The starting design is a nanobody of 120 residues, modelled against the helices and loops of a carboxymuconolactone decarboxylase family protein from the Terrabacteria group. Every structure and binding effect described here is computed, and none has been measured.

Target sequence: MSDDRYGRGKERFLEVHDEKALATVESLGDLGRAIVEFAYGDVYSRPGLTLRDREIAAVAALVATGRSSQIPQHLRASLKAGLTPDELREIILQTATIAGFPPAMNAMSTLKTVLGPES

Starting nanobody: QLQLVESGGGLVQAGGSMRLSCAASGTVKIEYMGWHRQAPGKQRELVARIIESYTLYDDSVKGRFTISRDNTKNTVYLQMNSLKVEDTAVYYCAALAKGSRSRRGEYNYWGQGTQVTVSS

Modelled complex:
Amino acid sequence: MSDDRYGRGKERFLEVHDEKALATVESLGDLGRAIVEFAYGDVYSRPGLTLRDREIAAVAALVATGRSSQIPQHLRASLKAGLTPDELREIILQTATIAGFPPAMNAMSTLKTVLGPES
Amino acid sequence: QLQLVESGGGLVQAGGSMRLSCAASGTVKIEYMGWHRQAPGKQRELVARIIESYTLYDDSVKGRFTISRDNTKNTVYLQMNSLKVEDTAVYYCAALAKGSRSRRGEYNYWGQGTQVTVSS
């Protein structure tokens, strides 16, 4: 059987995110294919860390590098993976020890928005 | 420490509506609650979760089911509209207690389940 990186990647992507997010990623052409195959088909599909663990790493990295546009989606993915709001606050605090206060403040504000009610 | 009691299940025709309730009693504070379901011969699957005001739904029920919470009664509801035969399952209420460590969406408390049967 051939290795189906894309099929495995889509399945894993949907465990982490949702159909709307997948559609957005797939609209990115070759970049979208690379995200699905490499990030989700290869890296997220490795057995060494759980999805929970991988979202901890992802949130920390996004916060530390200031990738503001991707933070909300991964906070939602973290909640889906079973991380709690208190745990997300701890991750953001931990990230501040390396990345400083401004990125952590932005992430804390984003978390409040994600946890707030949808109008 | 915490008990979860589901109610509201039963028989309903396809296209119909049903509301499930889950009352939590006990002394522990709840971090989040959710509904899972298990159809015969299938694995238990997430239906909906509520964390503070954030709600999350499985794609198969988005737009048809609504999870909500009444904090004054420590009760979570699942409003199920436009029911399909495929929604037939035992529905379980689940909760994660505050201060617990969760692994891959695991809960430390589960109800006994309530049967929902959707007939065509």
């Amino acid at each position: 059987m051939s290795d189906d990186r894309y099929g495995r990647g889509k399945e894993r992507f949907l465990e982490v995110h949702d159909e709307k997010a997948l559609a957005t990623v797939e609209s990115l052409g070759d970049l979208g294919r690379a995200i699905v195959e490499f990030a989700y088909g290869d890296v997220y599909s490795r057995p060494g860390l759980t999805l929970r663990d991988r979202e901890i790493a992802a949130v920390a990295a996004l916060v530390a590098t200031g990738r503001s546009s991707q933070i909300p989606q991964h906070l939602r993915a973290s909640l889906k993976a079973g991380l709690t709001p208190d745990e997300l606050r701890e991750i953001i605090l931990q990230t501040a020890t390396i990345a400083g206060f401004p990125p952590a403040m932005n992430a804390m504000s984003t978390l409040k928005t994600v946890l707030g009610p949808e109008s | 420490q915490l008990q979860l009691v589901e109610s509201g299940g039963g028989l309903v025709q396809a296209g119909g509506s049903m509301r499930l309730s889950c009352a939590a009693s006990g002394t522990v504070k709840i971090e989040y609650m959710g509904w899972h379901r298990q159809a015969p011969g299938k694995q238990r699957e997430l239906v909906a979760r509520i964390i503070e005001s954030y709600t999350l739904y499985d794609d198969s029920v988005k737009g048809r089911f609504t999870i909500s919470r009444d904090n004054t009664k420590n009760t979570v509801y699942l409003q199920m509209n436009s029911l399909k035969v495929e929604d037939t399952a035992v529905y379980y209420c689940a909760a994660l207690a505050k201060g617990s460590r969760s692994r891959r969406g695991e809960y430390n408390y589960w109800g006994q389940g309530t049967q929902v049967t959707v007939s065509s």

Residues are numbered sequentially along each chain, not by an antibody scheme. The binder's CDR1 lies against target Thr84 and Pro85. In CDR2, Ile51 and Tyr54 cover a largely nonpolar patch around target Leu79, while Arg49 hydrogen-bonds to the backbone of target Leu79 and Lys80. CDR3 runs past target Ala81 and Gly82. Salt bridges join binder Glu52 to target Arg89 and binder Lys98 to target Asp86. Each trial changes the binder and is compared with the parent, the best design so far.

The first trial makes Tyr32→Gly in CDR1, where the tyrosine rests on target Thr84 and hydrogen-bonds to the backbone of Gly82. The result is a predicted loss, and the parent stays. The variant has no reliably modelled position on the target. Removing the whole side chain probably costs packing and loosens the loop.

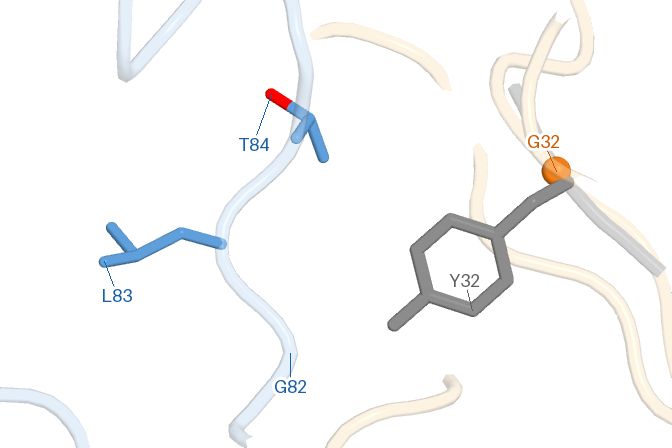
Tyr32→Gly beside target Gly82, Leu83 and Thr84, with the old side chain gray, the new residue orange and the target blue. Throughout, dashed lines are the polar contacts of just the one model drawn; the description keeps to bonds found in a majority of the models.

The second trial is Glu31→Gln/Ser53→Trp/Arg104→Lys, one change in each CDR. Glu31 touches target Thr84 and Pro85 near the like-charged Asp86, Ser53 hydrogen-bonds to the backbone of target Leu115, and Arg104 leans on target Thr50. The combination ranks better and becomes the parent. Gln31 hydrogen-bonds to target Asp86, Trp53 pairs backbone to backbone with target Leu115 and covers Gly116 and Pro117, and Lys104 meets target Ala81. Binder Tyr32 and Arg49 lose their hydrogen bonds. An indole suits a proline surface, though no single change can be credited.

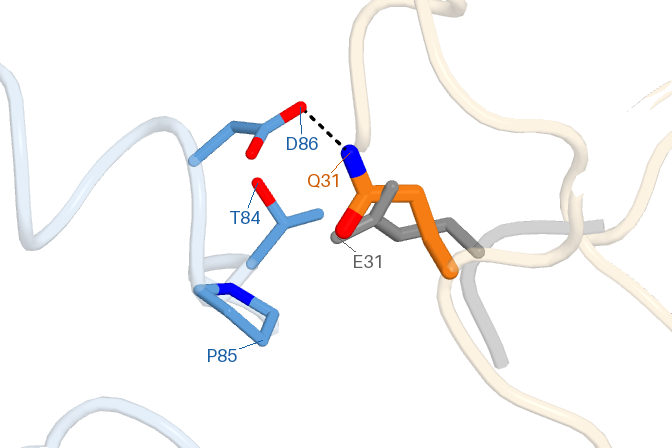
Glu31→Gln beside target Thr84, Pro85 and Asp86.

Next, Gln31→Arg replaces the amide that touches target Thr84 and bonds to Asp86. This variant is expected to be a weaker binder and is set aside. Its placement is uncertain. Although arginine complements aspartate in charge, it may be too long for this spot.

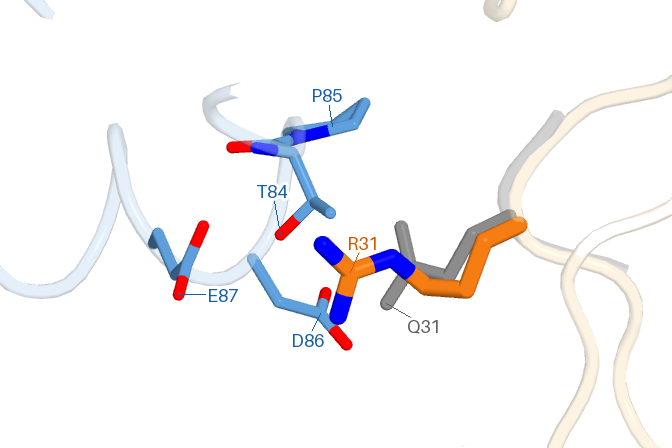
Gln31→Arg laid onto the parent's pose, near target Thr84, Pro85, Asp86 and Glu87.

Gln31→Arg/Trp53→Leu pairs that change beside target Asp86 with replacement of the ring over target Gly116 and Pro117. It ranks far worse, and neither change is kept. No dependable complex emerges. The drop exceeds that for arginine alone, which suggests that leucine is a poor substitute for the broad indole.

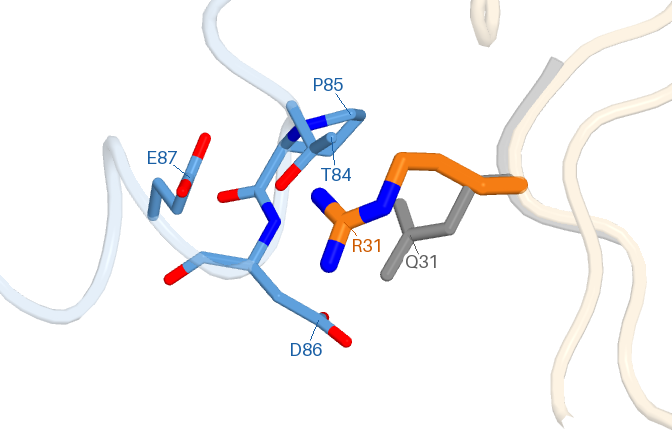
Gln31→Arg from the double variant, laid onto the parent's pose near target Thr84 through Glu87.

In Trp53→Ser/Lys104→Gly/Tyr107→Phe, the tryptophan lies along target Leu115 to Pro117, the lysine touches target Ala81, and the CDR3 tyrosine has no steady partner. The set is predicted to impair binding and is dropped. The model cannot place the variant with confidence. Loss of the indole's packing is a plausible cause, but the other changes may contribute.

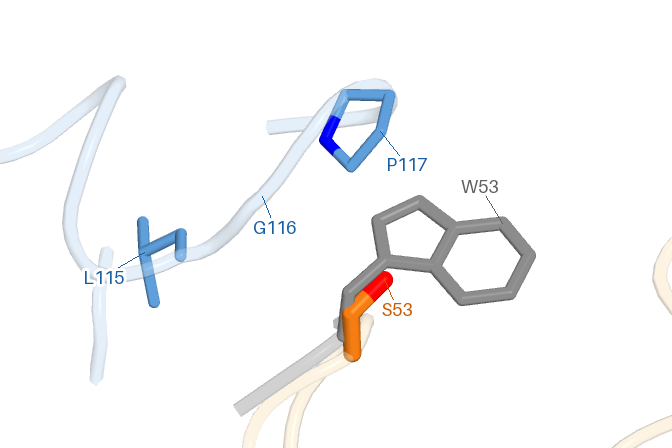
Trp53→Ser beside target Leu115, Gly116 and Pro117.

Ser102→Gly alters a CDR3 residue that hydrogen-bonds to the backbone of target Gly82 and, through its own backbone, to target Arg52. The variant is predicted to bind more tightly and becomes the parent. The backbone of Gly102 now bonds to both Arg52 and Glu87 of the target, while binder Tyr32 and Arg49 regain bonds to target Gly82 and Leu79, respectively. Without a side chain, the loop can probably bend or approach in a way that better presents its main chain.

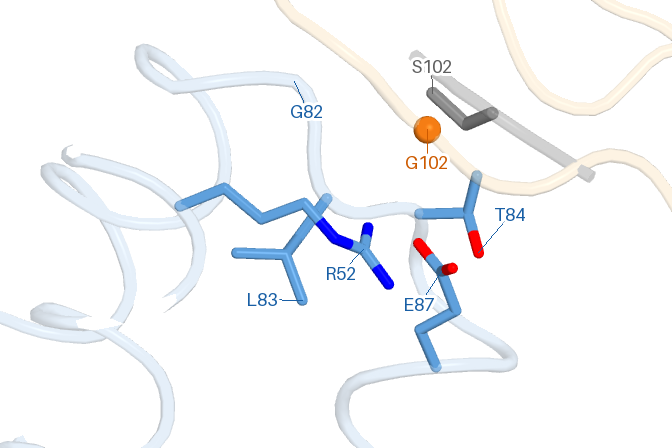
Ser102→Gly among target Arg52, Gly82, Thr84 and Glu87.

The seventh trial is Tyr32→Ile/Arg103→Ser. The tyrosine bonds to target Gly82 and rests against it and Thr84, whereas the CDR3 arginine only grazes target Ala81 and Gly82. A predicted gain follows, and both changes are carried forward. Ser103 makes a main-chain hydrogen bond with the backbone of target Gly82, and Ile32 just brushes Thr84. Binder Gln31 trades its bond to the side chain of target Asp86 for one to Thr84. The new backbone pairing may account for the gain, while isoleucine may preserve a support for CDR1 that glycine could not.

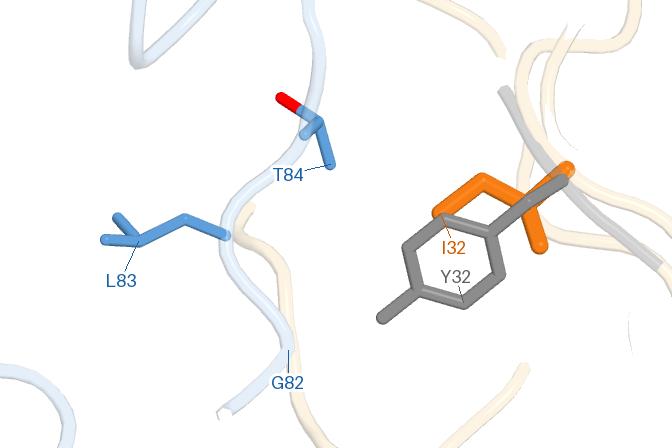
Tyr32→Ile beside target Gly82, Leu83 and Thr84.

Gln31→Glu/Gly102→Asn changes the glutamine at target Thr84 and Asp86 and the glycine bonded to target Arg52 and Glu87. The predicted loss is large, so the parent stands. Glu31 stays in place, with its charge near target Asp86. Asn102 bonds to target Gly82 in place of the glycine's partners, and binder Ser103 loses its backbone pairing. Either charge repulsion or a disturbed CDR3 could be responsible.

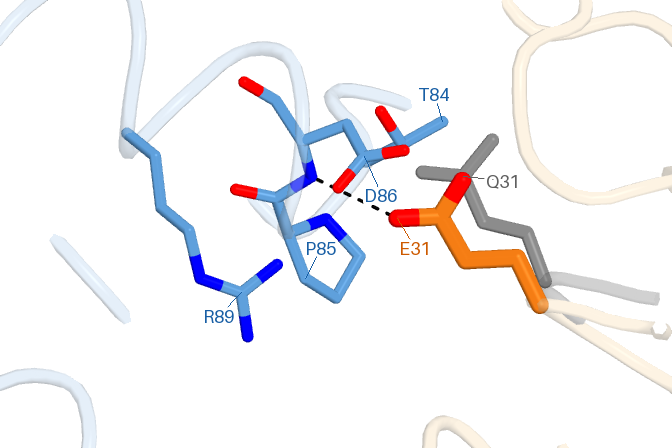
Gln31→Glu near target Thr84, Pro85, Asp86 and Arg89.

Tyr54→Ile/Leu96→Ser exchanges a CDR2 ring lying on target Arg76 and Leu79, along with a CDR3 leucine that scarcely reaches target Thr84. The pair is expected to be a far weaker binder and is discarded. No convincing arrangement is found. Isoleucine may fail to span the surface that tyrosine covers, and serine may remove internal support from CDR3.

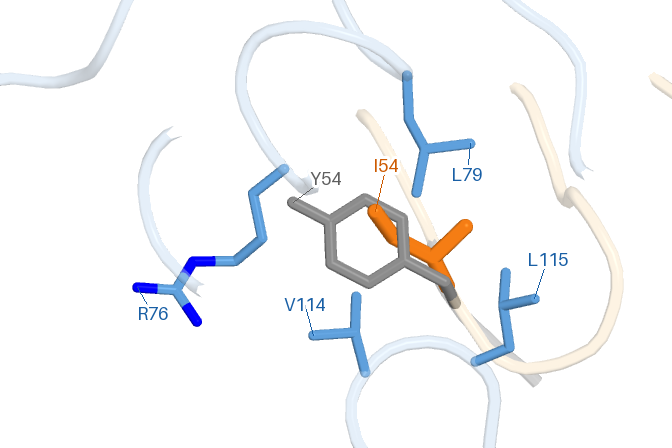
Tyr54→Ile laid onto the parent's pose, near target Arg76, Leu79, Val114 and Leu115.

The tenth trial, Gly102→Ala/Ser103→Lys, concerns the CDR3 backbone that bonds to target Arg52, Glu87 and Gly82. It ranks worse and is not kept. Ala102 makes only glancing contacts, Lys103 has no lasting partner, and the flanking binder residues Arg101 and Lys104 lose their packing. This stretch seems to fit best with small residues, although the two effects cannot be separated.

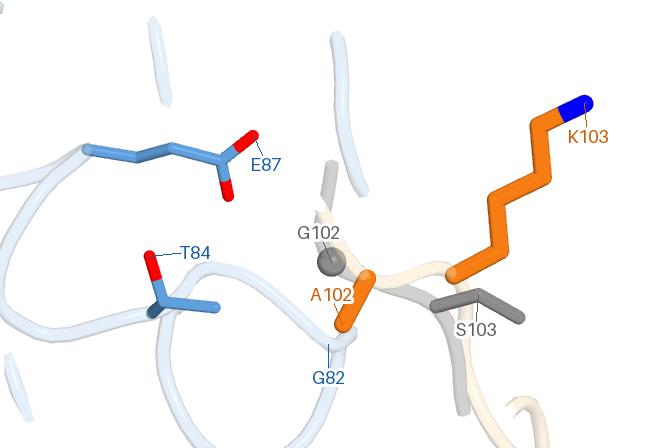
Gly102→Ala/Ser103→Lys near target Gly82, Thr84 and Glu87.

Leu96→Ile/Gly99→Pro/Gly102→Leu also falls within CDR3. Leu96 and Gly99 lightly touch target Thr84 and Asp86, respectively, and Gly102 bonds to target Arg52 and Glu87. The variant is predicted to bind far more weakly, leaving the parent in place. Its position is unresolved. Replacing two glycines with a rigid ring and a bulky side chain probably restricts the shapes the loop can take.

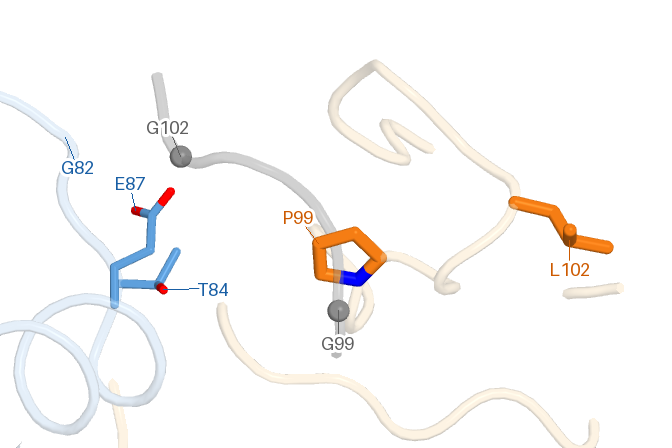
Gly99→Pro/Gly102→Leu laid onto the parent's pose, near target Gly82, Thr84 and Glu87.

Gln31→His/Trp53→Leu replaces the amide bonded to target Thr84 and the Asp86 backbone, and the indole on target Gly116 and Pro117. This is predicted to impair binding, and the parent remains. His31 touches target Thr84 through Asp86 without hydrogen bonds, while Leu53 keeps the same partners as tryptophan. The missing bonds, the smaller surface of leucine, or both may explain the result.

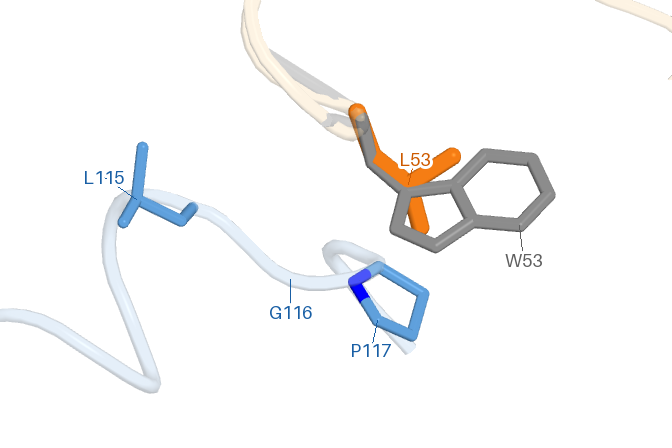
Trp53→Leu beside target Leu115, Gly116 and Pro117.

Gln31→Glu now comes alone, at the same contact with target Thr84 and Asp86. Predicted binding is essentially unchanged, and glutamine stays. Glu31 loses the hydrogen bond to target Thr84 but keeps the one to the Asp86 backbone and touches Pro85. The nearby like charge thus appears tolerable, which points to Asn102 as the main cause of the eighth trial's loss and cautions against crediting charge relief in the second.

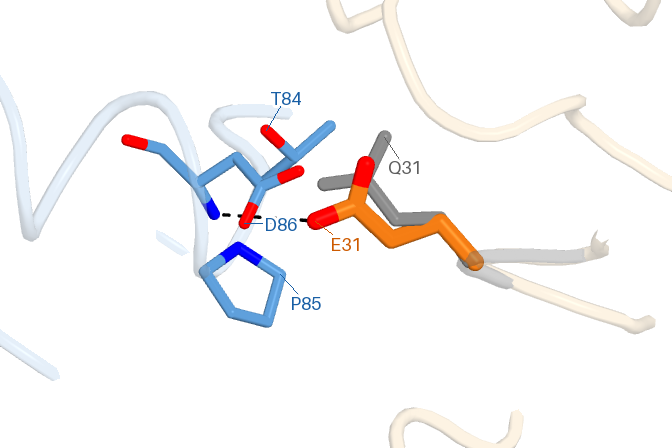
Gln31→Glu beside target Thr84, Pro85 and Asp86.

In Ile51→Met/Gly99→Arg/Ser100→His, the CDR2 isoleucine sits against target Leu79 and Pro85. In CDR3, the glycine skims target Asp86, and the serine target Thr84 and Glu87. The outcome is a large predicted loss, and none is retained. With no trustworthy pose, the cause is open: methionine may fit the nonpolar patch less well, or the larger CDR3 residues may crowd the interface.

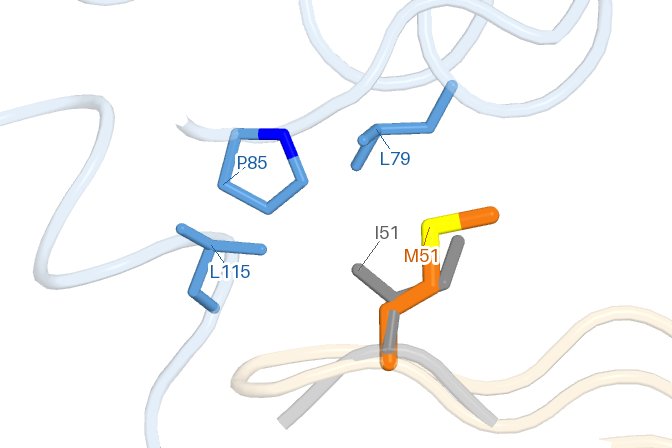
Ile51→Met laid onto the parent's pose, near target Leu79, Pro85 and Leu115.

Lys29→Gly/Tyr107→Phe changes residues in CDR1 and CDR3 that have no steady contact with the target. The variant ranks better and becomes the parent. Neither new residue engages the target, so direct contacts do not explain the result. Elsewhere, binder Gln31 regains its bond to the side chain of target Asp86, and Lys104 exchanges packing on target Ala81 for a backbone hydrogen bond, perhaps because the loops settle differently.

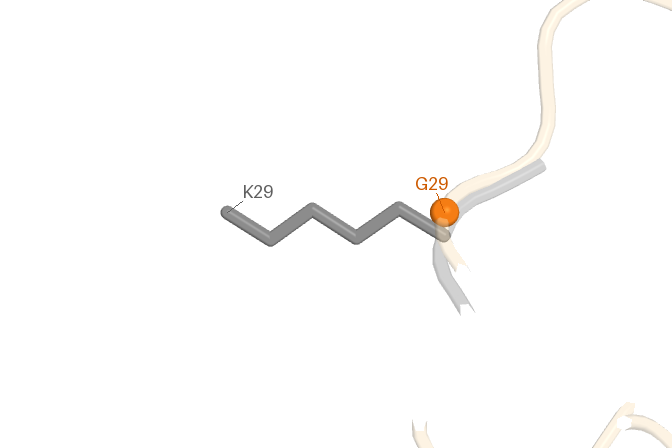
Lys29→Gly, with no target residue close enough to be drawn.

Ile32→Lys/Arg101→Glu alters the isoleucine at the fringe of target Gly82 and Thr84, and a CDR3 arginine that lies against target Arg52 despite their like charges. The design is predicted to bind far more weakly and is set aside. It finds no well-defined pose, even though glutamate could in principle pair with target Arg52. Arginines can stack, so a useful contact may be lost, or lysine may be poorly accommodated at position 32.

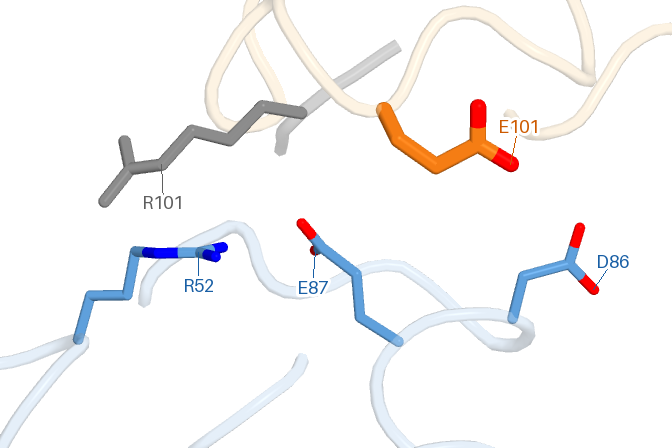
Arg101→Glu laid onto the parent's pose, near target Arg52, Asp86 and Glu87.

The best design overall comes from the fifteenth trial. It carries Lys29→Gly/Glu31→Gln/Tyr32→Ile/Ser53→Trp/Ser102→Gly/Arg103→Ser/Arg104→Lys/Tyr107→Phe, ranks far better than the start, and has a confidently predicted interface.

Final nanobody: QLQLVESGGGLVQAGGSMRLSCAASGTVGIQIMGWHRQAPGKQRELVARIIEWYTLYDDSVKGRFTISRDNTKNTVYLQMNSLKVEDTAVYYCAALAKGSRGSKGEFNYWGQGTQVTVSS

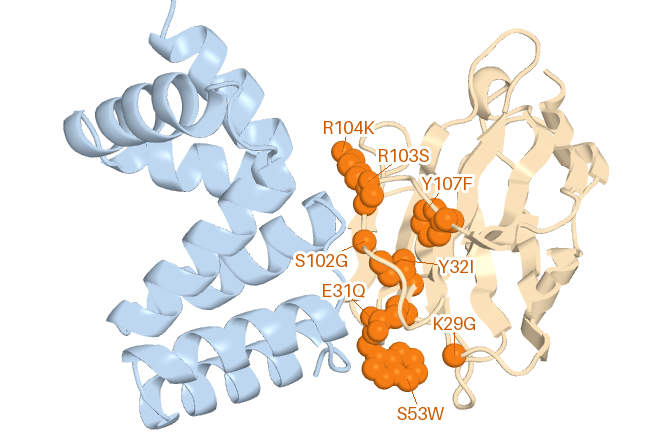
The whole final complex, with the target pale blue, the binder pale orange and the side chains that differ from the start as orange spheres.

Against this target, the predictions favor nonpolar coverage from CDR2 and main-chain hydrogen bonding from CDR3. In CDR2, they favor isoleucine at 51 on target Leu79 and Pro85, a broad aromatic ring at 53 over target Gly116 and Pro117, and tyrosine at 54 across target Arg76, Leu79, Val114 and Leu115, although these positions change only in combination with others. In CDR3, the clearest preference is glycine at 102, whose backbone meets target Arg52 and Glu87. A small Ser103 and the neighboring Lys104 continue the pairing along the backbone of target Gly82 and Ala81.

Around this core, binder position 31 suits glutamine or glutamate beside target Thr84 and Asp86, and position 32 accepts a substantial uncharged side chain. Binder Arg49, Glu52 and Lys98 supply polar links to the target's Leu79 and Lys80 backbone, Arg89 and Asp86, respectively, though no trial tests them. The predictions disfavor arginine at 31, glycine in place of Tyr32 and added side chains at 102. Less directly, they argue against shrinking the CDR2 rings, replacing Gly99, and choosing a charge simply because its opposite lies nearby on the target.